Design review of a minibinder against a ribbon-helix-helix protein

The binder covers an arginine-rich surface of helices, strands and loops, broken by a few exposed hydrophobic side chains, on a ribbon-helix-helix (RHH) domain-containing protein from Pseudomonadota. The binder has 83 residues and meets this surface with two helices. All structures and binding outcomes here are computed, not measured.

Target sequence: MSAVPYVRVLISPELKEQFSQIAAHQDRAVSQVLRDLMREYIWRTSQARAPLNYGRIYWRSRGDSIRAVIDTDLKAEFDAAARKNGVLPSRALRDLVSEYVRRHSRGEIWEPGVEIKRKELAKGGVINA

Starting binder: MSDEEFKQKVENVFWSFENEADYMQNKFRDKVLDLAEKSGDKKLYEKFKKLIEKYNAKFVNAYMDMKDEILKLVKEYIEKKEQ

Backbone model:
């Protein structure tokens, strides 16, 4: 069985459950939301905007992770954005997941990564869902 | 040990280190900045914050370069054995 590129996010079991429930309520797969969060991060970094680091959240969790298949180009662009912002990619992903849960817990509807998806669609609609 | 297992074990070592490094870096930052905040000197706080951010960025770049080079060697090793 061939290995495909993926990302793994270390998170608490509670955060994982909240993230999964929110995605399910929006009829979205967890992997789709993760990819859109990565697109949002890349876009904000390309615009020299502040990264999505919404607090002093750090964990020494032993419990859980979320995995998502991701194409090589998106992973490389995300890693480059994290390097530019001076954070490890795993930290950037955790911050994004935490921010998604936080916004939706407050009743905010957030659709991350819209700008990059628009650009991808304008170029002929070839890109990861 | 299979080549796929070798690759996974190397990747798992990086994964484990990255999570521990993230935890330690953030814990260190929070403790130092909390002390600077308690000093009441906002300029000192910002100076500490900028230094920490600067050197964390240097660490991230060096680490990712080293990781990329090691994973490239793993790939080359596996490809050599498959020929």
């Amino acid at each position: 069985m061939s290995a495909v590129p993926y990302v793994r996010v270390l998170i608490s079991p509670e955060l994982k459950e909240q993230f999964s429930q929110i995605a399910a309520h929006q009829d979205r797969a967890v992997s789709q939301v993760l990819r859109d969060l990565m697109r949002e991060y890349i876009w904000r970094t390309s615009q020299a905007r502040a990264p999505l680091n919404y607090g002093r959240i750090y964990w020494r969790s032993r419990g859980d992770s979320i995995r998502a298949v991701i194409d090589t180009d998106l992973k490389a662009e995300f890693d480059a954005a994290a390097r530019k912002n001076g954070v490890l990619p795993s930290r950037a992903l955790r911050d994004l997941v935490s921010e998604y849960v936080r916004r939706h817990s407050r009743g905010e509807i957030w659709e991350p990564g819209v700008e990059i998806k628009r650009k991808e669609l304008a170029k002929g609609g070839v890109i990861n869902a | 040990m299979s080549d796929e297992e070798f690759k996974q074990k190397v990747e798992n070592v990086f994964w484990s280190f990255e999570n521990e490094a993230d935890y330690m870096q953030n814990k260190f930052r929070d403790k130092v900045l909390d002390l600077a905040e308690k000093s009441g000197d906002k300029k000192l706080y910002e100076k500490f914050k900028k230094l920490i951010e600067k050197y964390n960025a240097k660490f991230v770049n060096a680490y990712m370069d080293m990781k990329d080079e090691i994973l490239k060697l793993v790939k080359e090793y596996i490809e050599k054995k498959e020929q």

Each design makes one or more swaps in the baseline, the best binder so far, and is compared with it. Swaps carry forward only when the design becomes the new baseline.

1. L33M changes a residue in the binder's first helix that has no steady target contact. The design scores level with the baseline. Methionine also stays off the target, which probably explains the tie, although binder Asn19 loses its hydrogen bond to target Arg94.

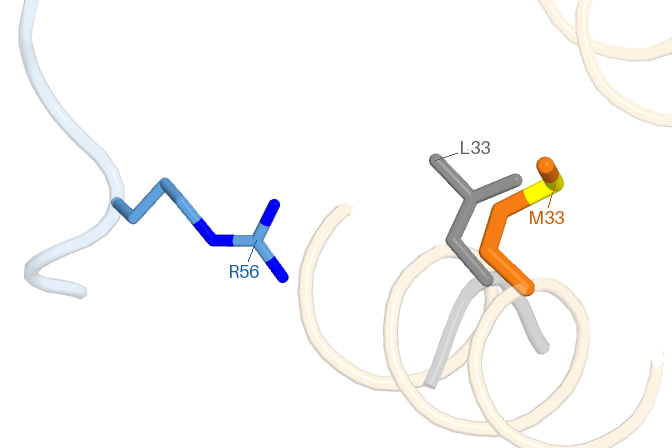
L33M with target Arg56, showing the old side chain in gray, the new one in orange and the target in blue. Throughout, dashed lines are the polar contacts of just the one model drawn; the discussion ignores those that don't recur across predictions.

2. E18K/E20K reverses two charges on the first helix, where Glu18 rests against target Leu88 and Glu20 forms a salt bridge with target Arg60. The design scores far below the baseline. No reliable binding pose emerges. The target's arginines probably repel the lysines, though neither swap is isolated.

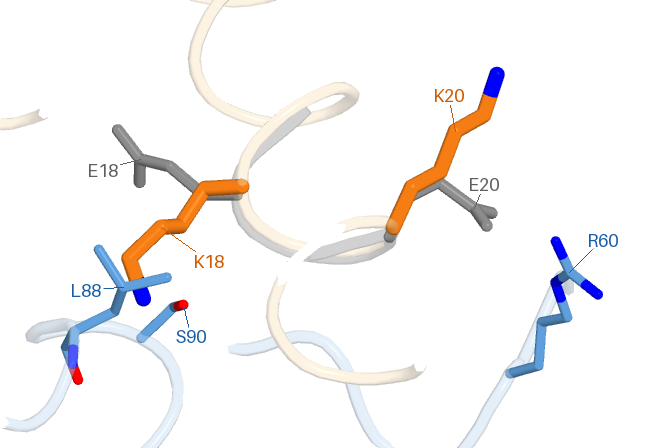
E18K/E20K laid onto the earlier pose, with target Arg60, Leu88 and Ser90.

3. E18Y/D22Q replaces Glu18, beside target Leu88, and Asp22, which pairs with both target Arg91 and Arg94. This combination scores far below the baseline and cannot be placed confidently on the target. Losing the double salt bridge is a plausible cause, but the bulk of tyrosine may also contribute.

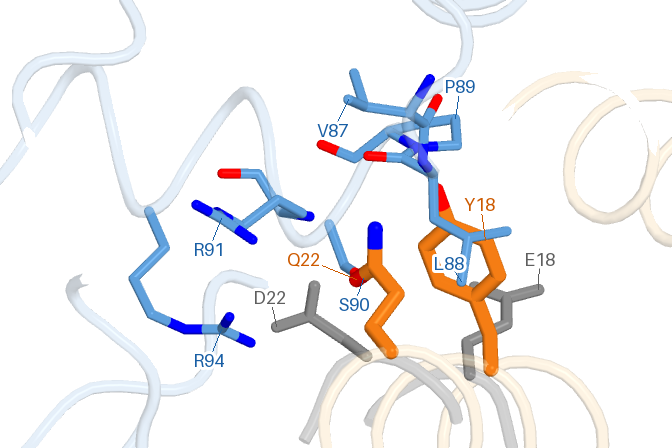
E18Y/D22Q laid onto the earlier pose, with target Leu88, Arg91 and Arg94.

4. N26S/N61D alters both helices. Binder Asn26 lies against target Tyr58 and hydrogen-bonds to target Arg91, while binder Asn61, on the second helix, hydrogen-bonds to target Arg83. The design scores above the baseline and replaces it. Serine keeps both contacts, and aspartate makes a salt bridge and a backbone hydrogen bond with Arg83. That charge pair may explain the gain, even as binder Asp30 loses its bridge to target Arg56, but the two swaps cannot be separated.

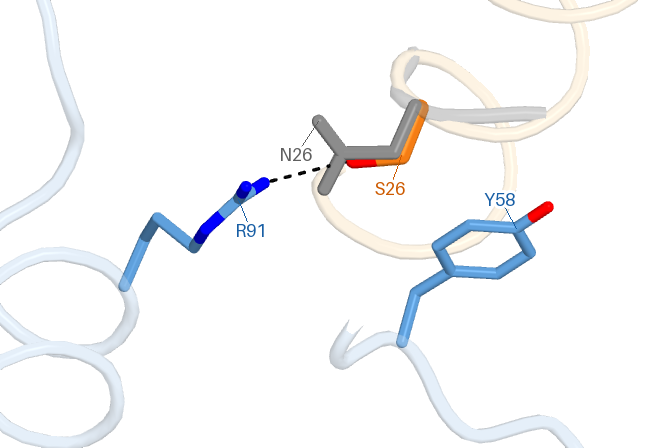
N26S with target Tyr58 and Arg91.

5. D65E lengthens a second-helix acid that also pairs with target Arg83. It scores about the same as the baseline, so Asp65 stays. Glutamate only grazes the arginine, suggesting that this bridge is dispensable while binder Asp61 supplies another.

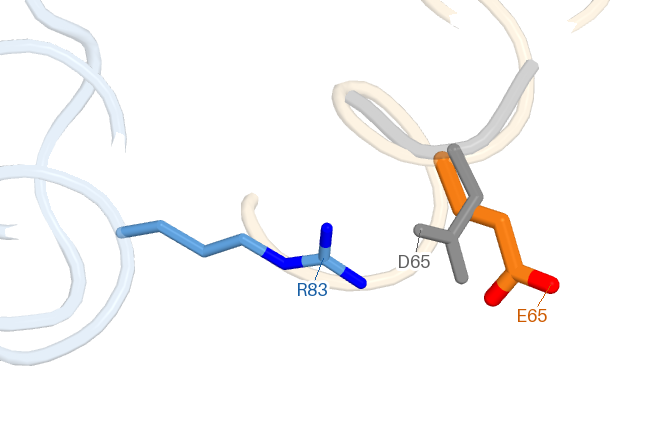
D65E with target Arg83.

6. F59Q/Y63W changes two second-helix aromatics that both lean on target Leu88. The result scores below the baseline. Tryptophan keeps that contact, but glutamine does not. Thinner hydrophobic cover on the leucine may outweigh the new hydrogen bonds from binder Glu18 and Asn19.

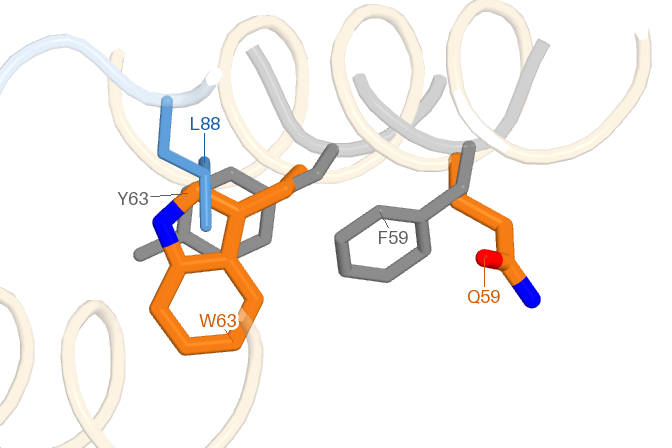
F59Q/Y63W with target Leu88.

7. K7N/E18Q/F59Y/D61L replaces Lys7, which brushes target Ala3, Glu18 and Phe59, both against target Leu88, and Asp61, the partner of target Arg83. Together the swaps score below the baseline. Asn7 loses contact and Tyr59 scarcely reaches Leu88, whereas Gln18 stays on it and bonds to the backbone of target Ser90. Leu61 touches Arg83 but cannot pair with its charge, a likely contributor to the decline.

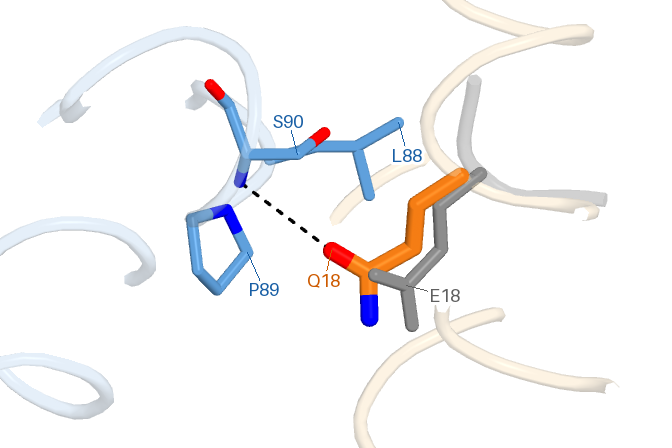
E18Q with target Leu88, Pro89 and Ser90.

8. A57T/M64D acts on the second helix, where Ala57 lightly touches target Gly86 and Met64 nestles among target Asp79, Arg83 and Pro89. The design scores far below the baseline, with no dependable pose. Trading a flexible hydrophobic chain for an acid beside Asp79 is the likelier problem, though threonine cannot be cleared.

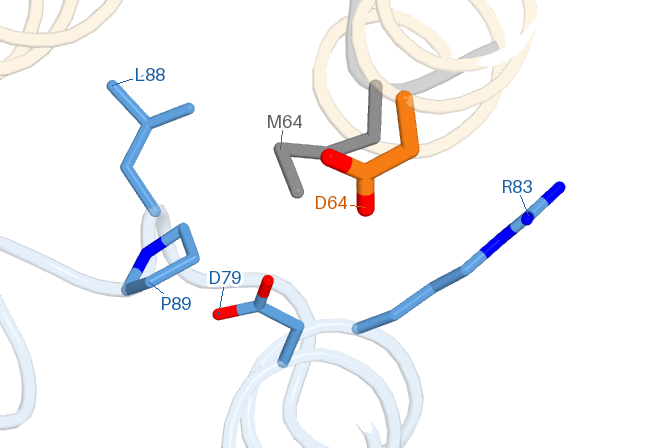
M64D with target Asp79, Arg83, Leu88 and Pro89.

9. Y23W enlarges a first-helix ring that lies along the target loop of Tyr58, Trp59 and Arg60. It scores below the baseline. The new ring contacts target Arg60 and Arg62, leaving the aromatic pair, and binder Asn12, Trp15 and Glu18 each lose a contact. The larger side chain seems to shift how the helix sits.

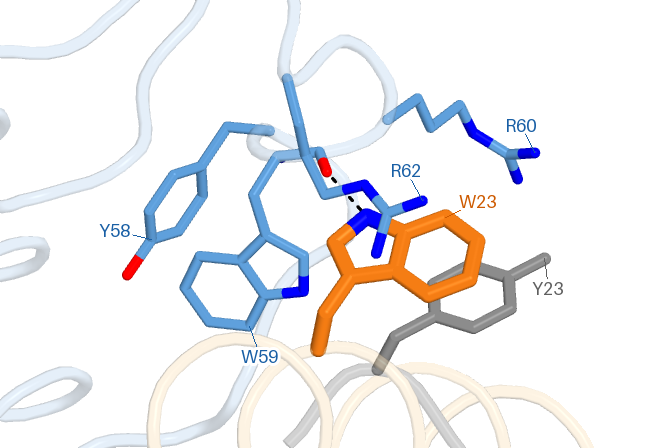
Y23W with target Tyr58, Trp59, Arg60 and Arg62.

10. V60W replaces a second-helix valine seated against target Arg83, Gly86, Val87 and Leu88. This swap scores far below the baseline. The prediction settles on no convincing pose, probably because this snug site has no room for tryptophan.

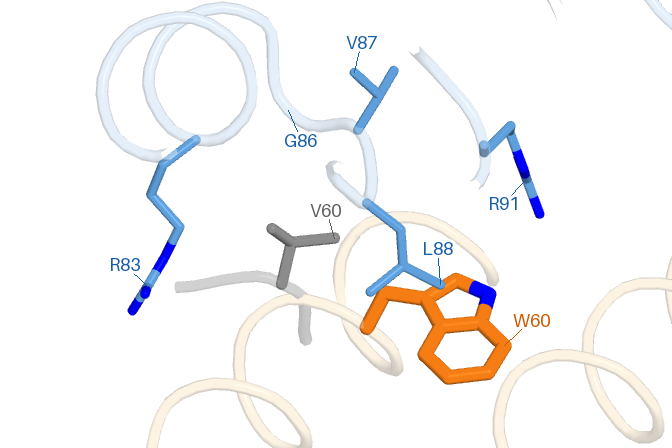
V60W with target Arg83, Gly86, Val87 and Leu88.

11. E20L/Y23F/S26N/M64A involves Glu20, paired with target Arg60, Tyr23 and Ser26, both on target Tyr58, and Met64, against target Asp79, Arg83 and Pro89. The design scores far below the baseline, and its placement is uncertain. The starting binder tolerates Asn26, so suspicion falls on the lost acid, the missing tyrosine hydroxyl or the space left by methionine.

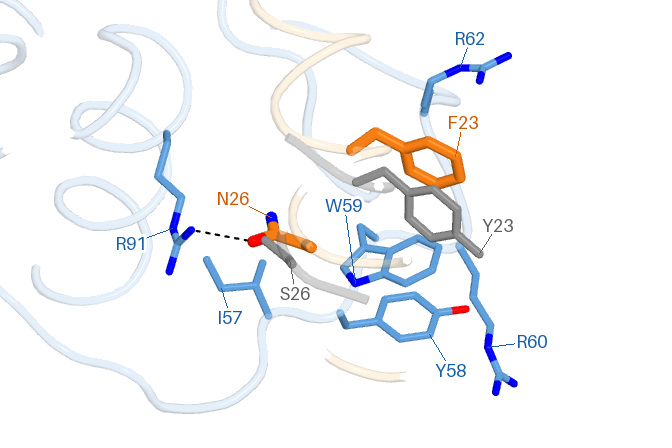
Y23F/S26N with target Tyr58, Trp59, Arg60 and Arg91.

12. E4Q/N12S/D30N/F59N spans the interface. Glu4 skims target Met1 and Ala3, Asn12 and Asp30 hydrogen-bond to target Arg8 and Tyr58 respectively, and Phe59 meets target Leu88. The set scores below the baseline. Asn30 just reaches target Arg56, and the other new residues hold no steady contact, so several small losses may add up.

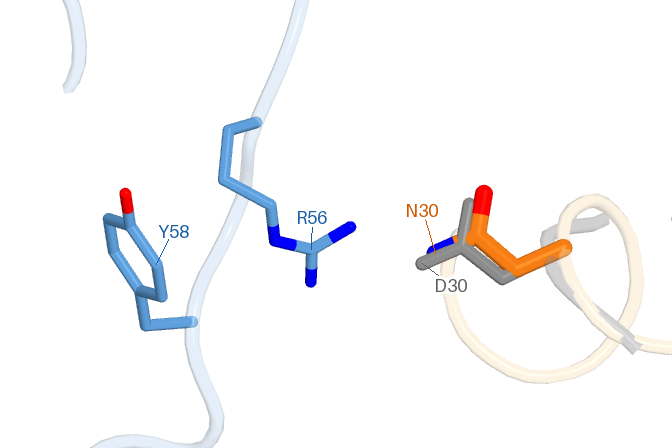
D30N with target Arg56 and Tyr58.

13. M24L changes a first-helix residue in marginal contact with target Arg60. The design scores above the baseline and takes its place. Leucine has no lasting target contact, but binder Glu18 gains hydrogen bonds to the side chain and backbone of target Ser90. The benefit may be indirect, since leucine's own contacts do not explain it.

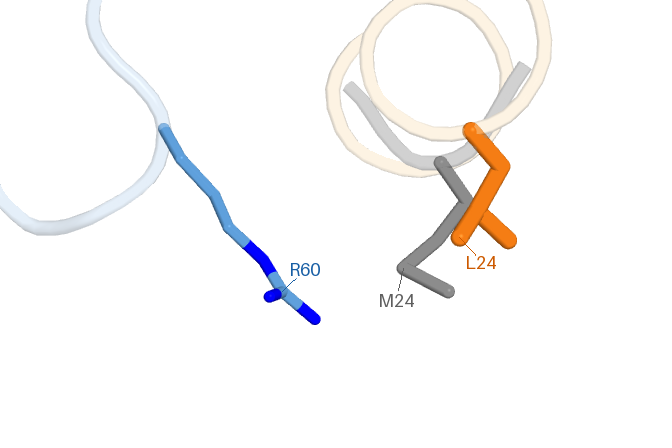
M24L with target Arg60.

14. N12D puts a charge on the first-helix residue that hydrogen-bonds to target Arg8. It scores on a par with the baseline and is not kept. Aspartate forms a salt bridge with Arg8 and a hydrogen bond to target Tyr6, gains perhaps offset by the cost of stripping water from the charges.

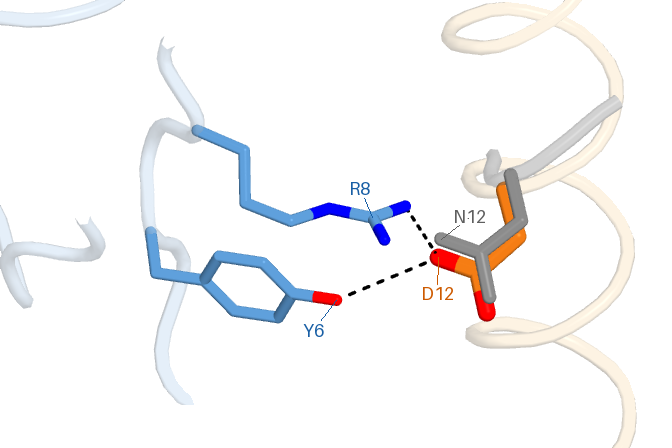
N12D with target Tyr6 and Arg8.

15. W15R replaces a first-helix tryptophan that covers target Arg8, Leu10 and Ser65 and bonds to the Arg8 backbone. The swap scores below the baseline. The new arginine touches only Arg8, bringing like charges together. Repulsion probably hurts, with nothing to make up for the lost packing.

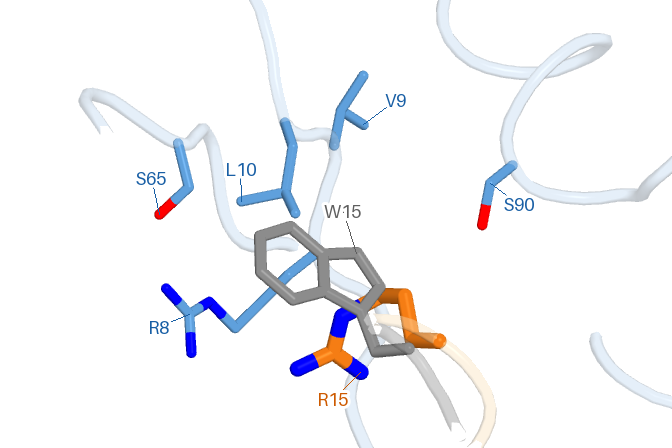
W15R with target Arg8, Leu10 and Ser65.

16. N12D/W15S/K31D/L71Y changes Asn12 and Trp15, both on target Arg8, along with Lys31 and Leu71, which have no steady target contact. The design scores above the baseline, and all four swaps carry forward. Asp12 bridges target Arg8 and Arg67, Ser15 hydrogen-bonds to Arg8, and Asp31 stays off the target. On the second helix, Tyr71 lies against target Ser2, Ala3 and Val4 and hydrogen-bonds to target Lys75, while binder Glu4 and Lys7 now engage target Tyr6. Since N12D alone makes no clear difference, the gain probably needs the wider interface or the room that serine leaves around Arg8.

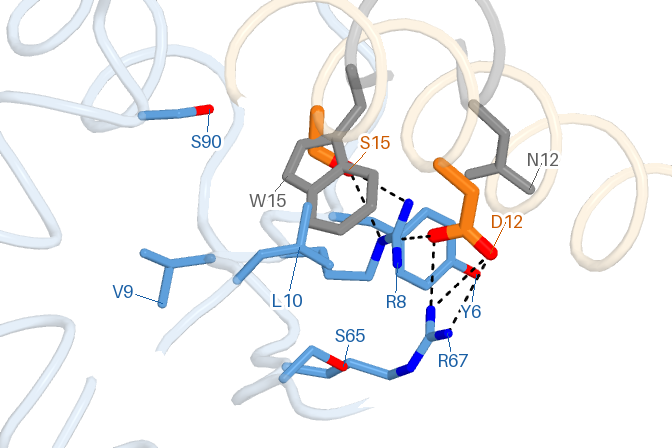
N12D/W15S with target Tyr6, Arg8, Leu10 and Arg67.

17. K7F/D34S/D65R/K72E replaces Lys7, on target Val4 and Tyr6, Asp34 and Asp65, paired with target Arg56 and Arg83 respectively, and Lys72, which grazes target Ser2. This design scores below the baseline. Both salt bridges disappear, Phe7 and Glu72 make only glancing contacts, and Arg65 sits close to the like-charged Arg83. Poorer charge matching is a likely cause, though no swap is isolated.

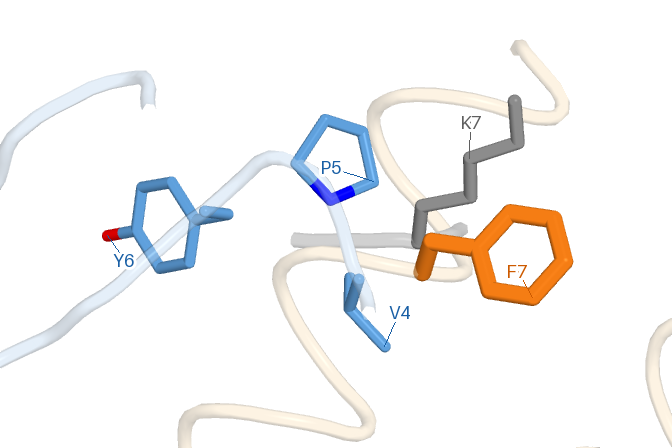
K7F with target Val4, Pro5 and Tyr6.

Design 16 is the best overall. It carries N12D/W15S/M24L/N26S/K31D/N61D/L71Y, scores far above the starting binder and has a confidently predicted interface.

Final binder: MSDEEFKQKVEDVFSSFENEADYLQSKFRDDVLDLAEKSGDKKLYEKFKKLIEKYNAKFVDAYMDMKDEIYKLVKEYIEKKEQ

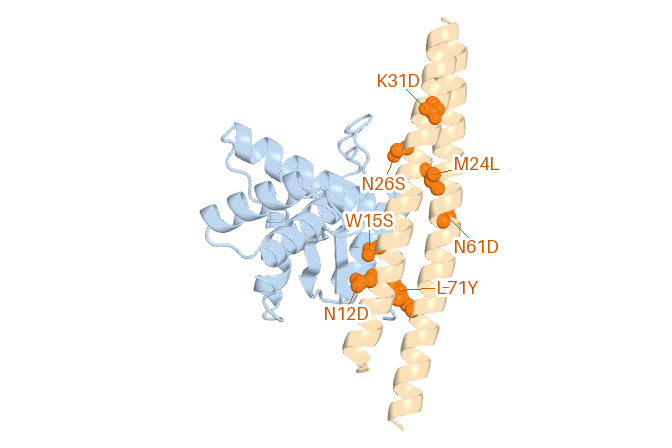
The final complex, with the target in pale blue, the binder in pale orange and side chains that differ from the start as orange spheres.

The predictions favor a binder that meets this target's arginines with acids. In the final model, binder Asp12 pairs with target Arg8 and Arg67, Glu20 with target Arg60, Asp22 with target Arg91 and Arg94, Asp34 with target Arg56, and Asp61 and Asp65 with target Arg83. Binder Glu18 hydrogen-bonds to target Ser90, and small polar side chains fit at binder positions 15 and 26.

Between these charges, the predictions favor packing residues of the right size: on the binder, tyrosine at 23, a compact valine at 60, methionine at 64, and phenylalanine at 59 and tyrosine at 63 near target Leu88. Leucine at 24 helps on its own, while tyrosine at 71 extends the interface to the target's N-terminus but is supported only as part of a group.

Predicted binding suffers from tryptophan at binder position 23 or 60 and from arginine at 15. The grouped swaps also argue against positive charge at 18, 20 or 65, against removing the acid at 22 or 61, and against polar replacements at 59 or 64.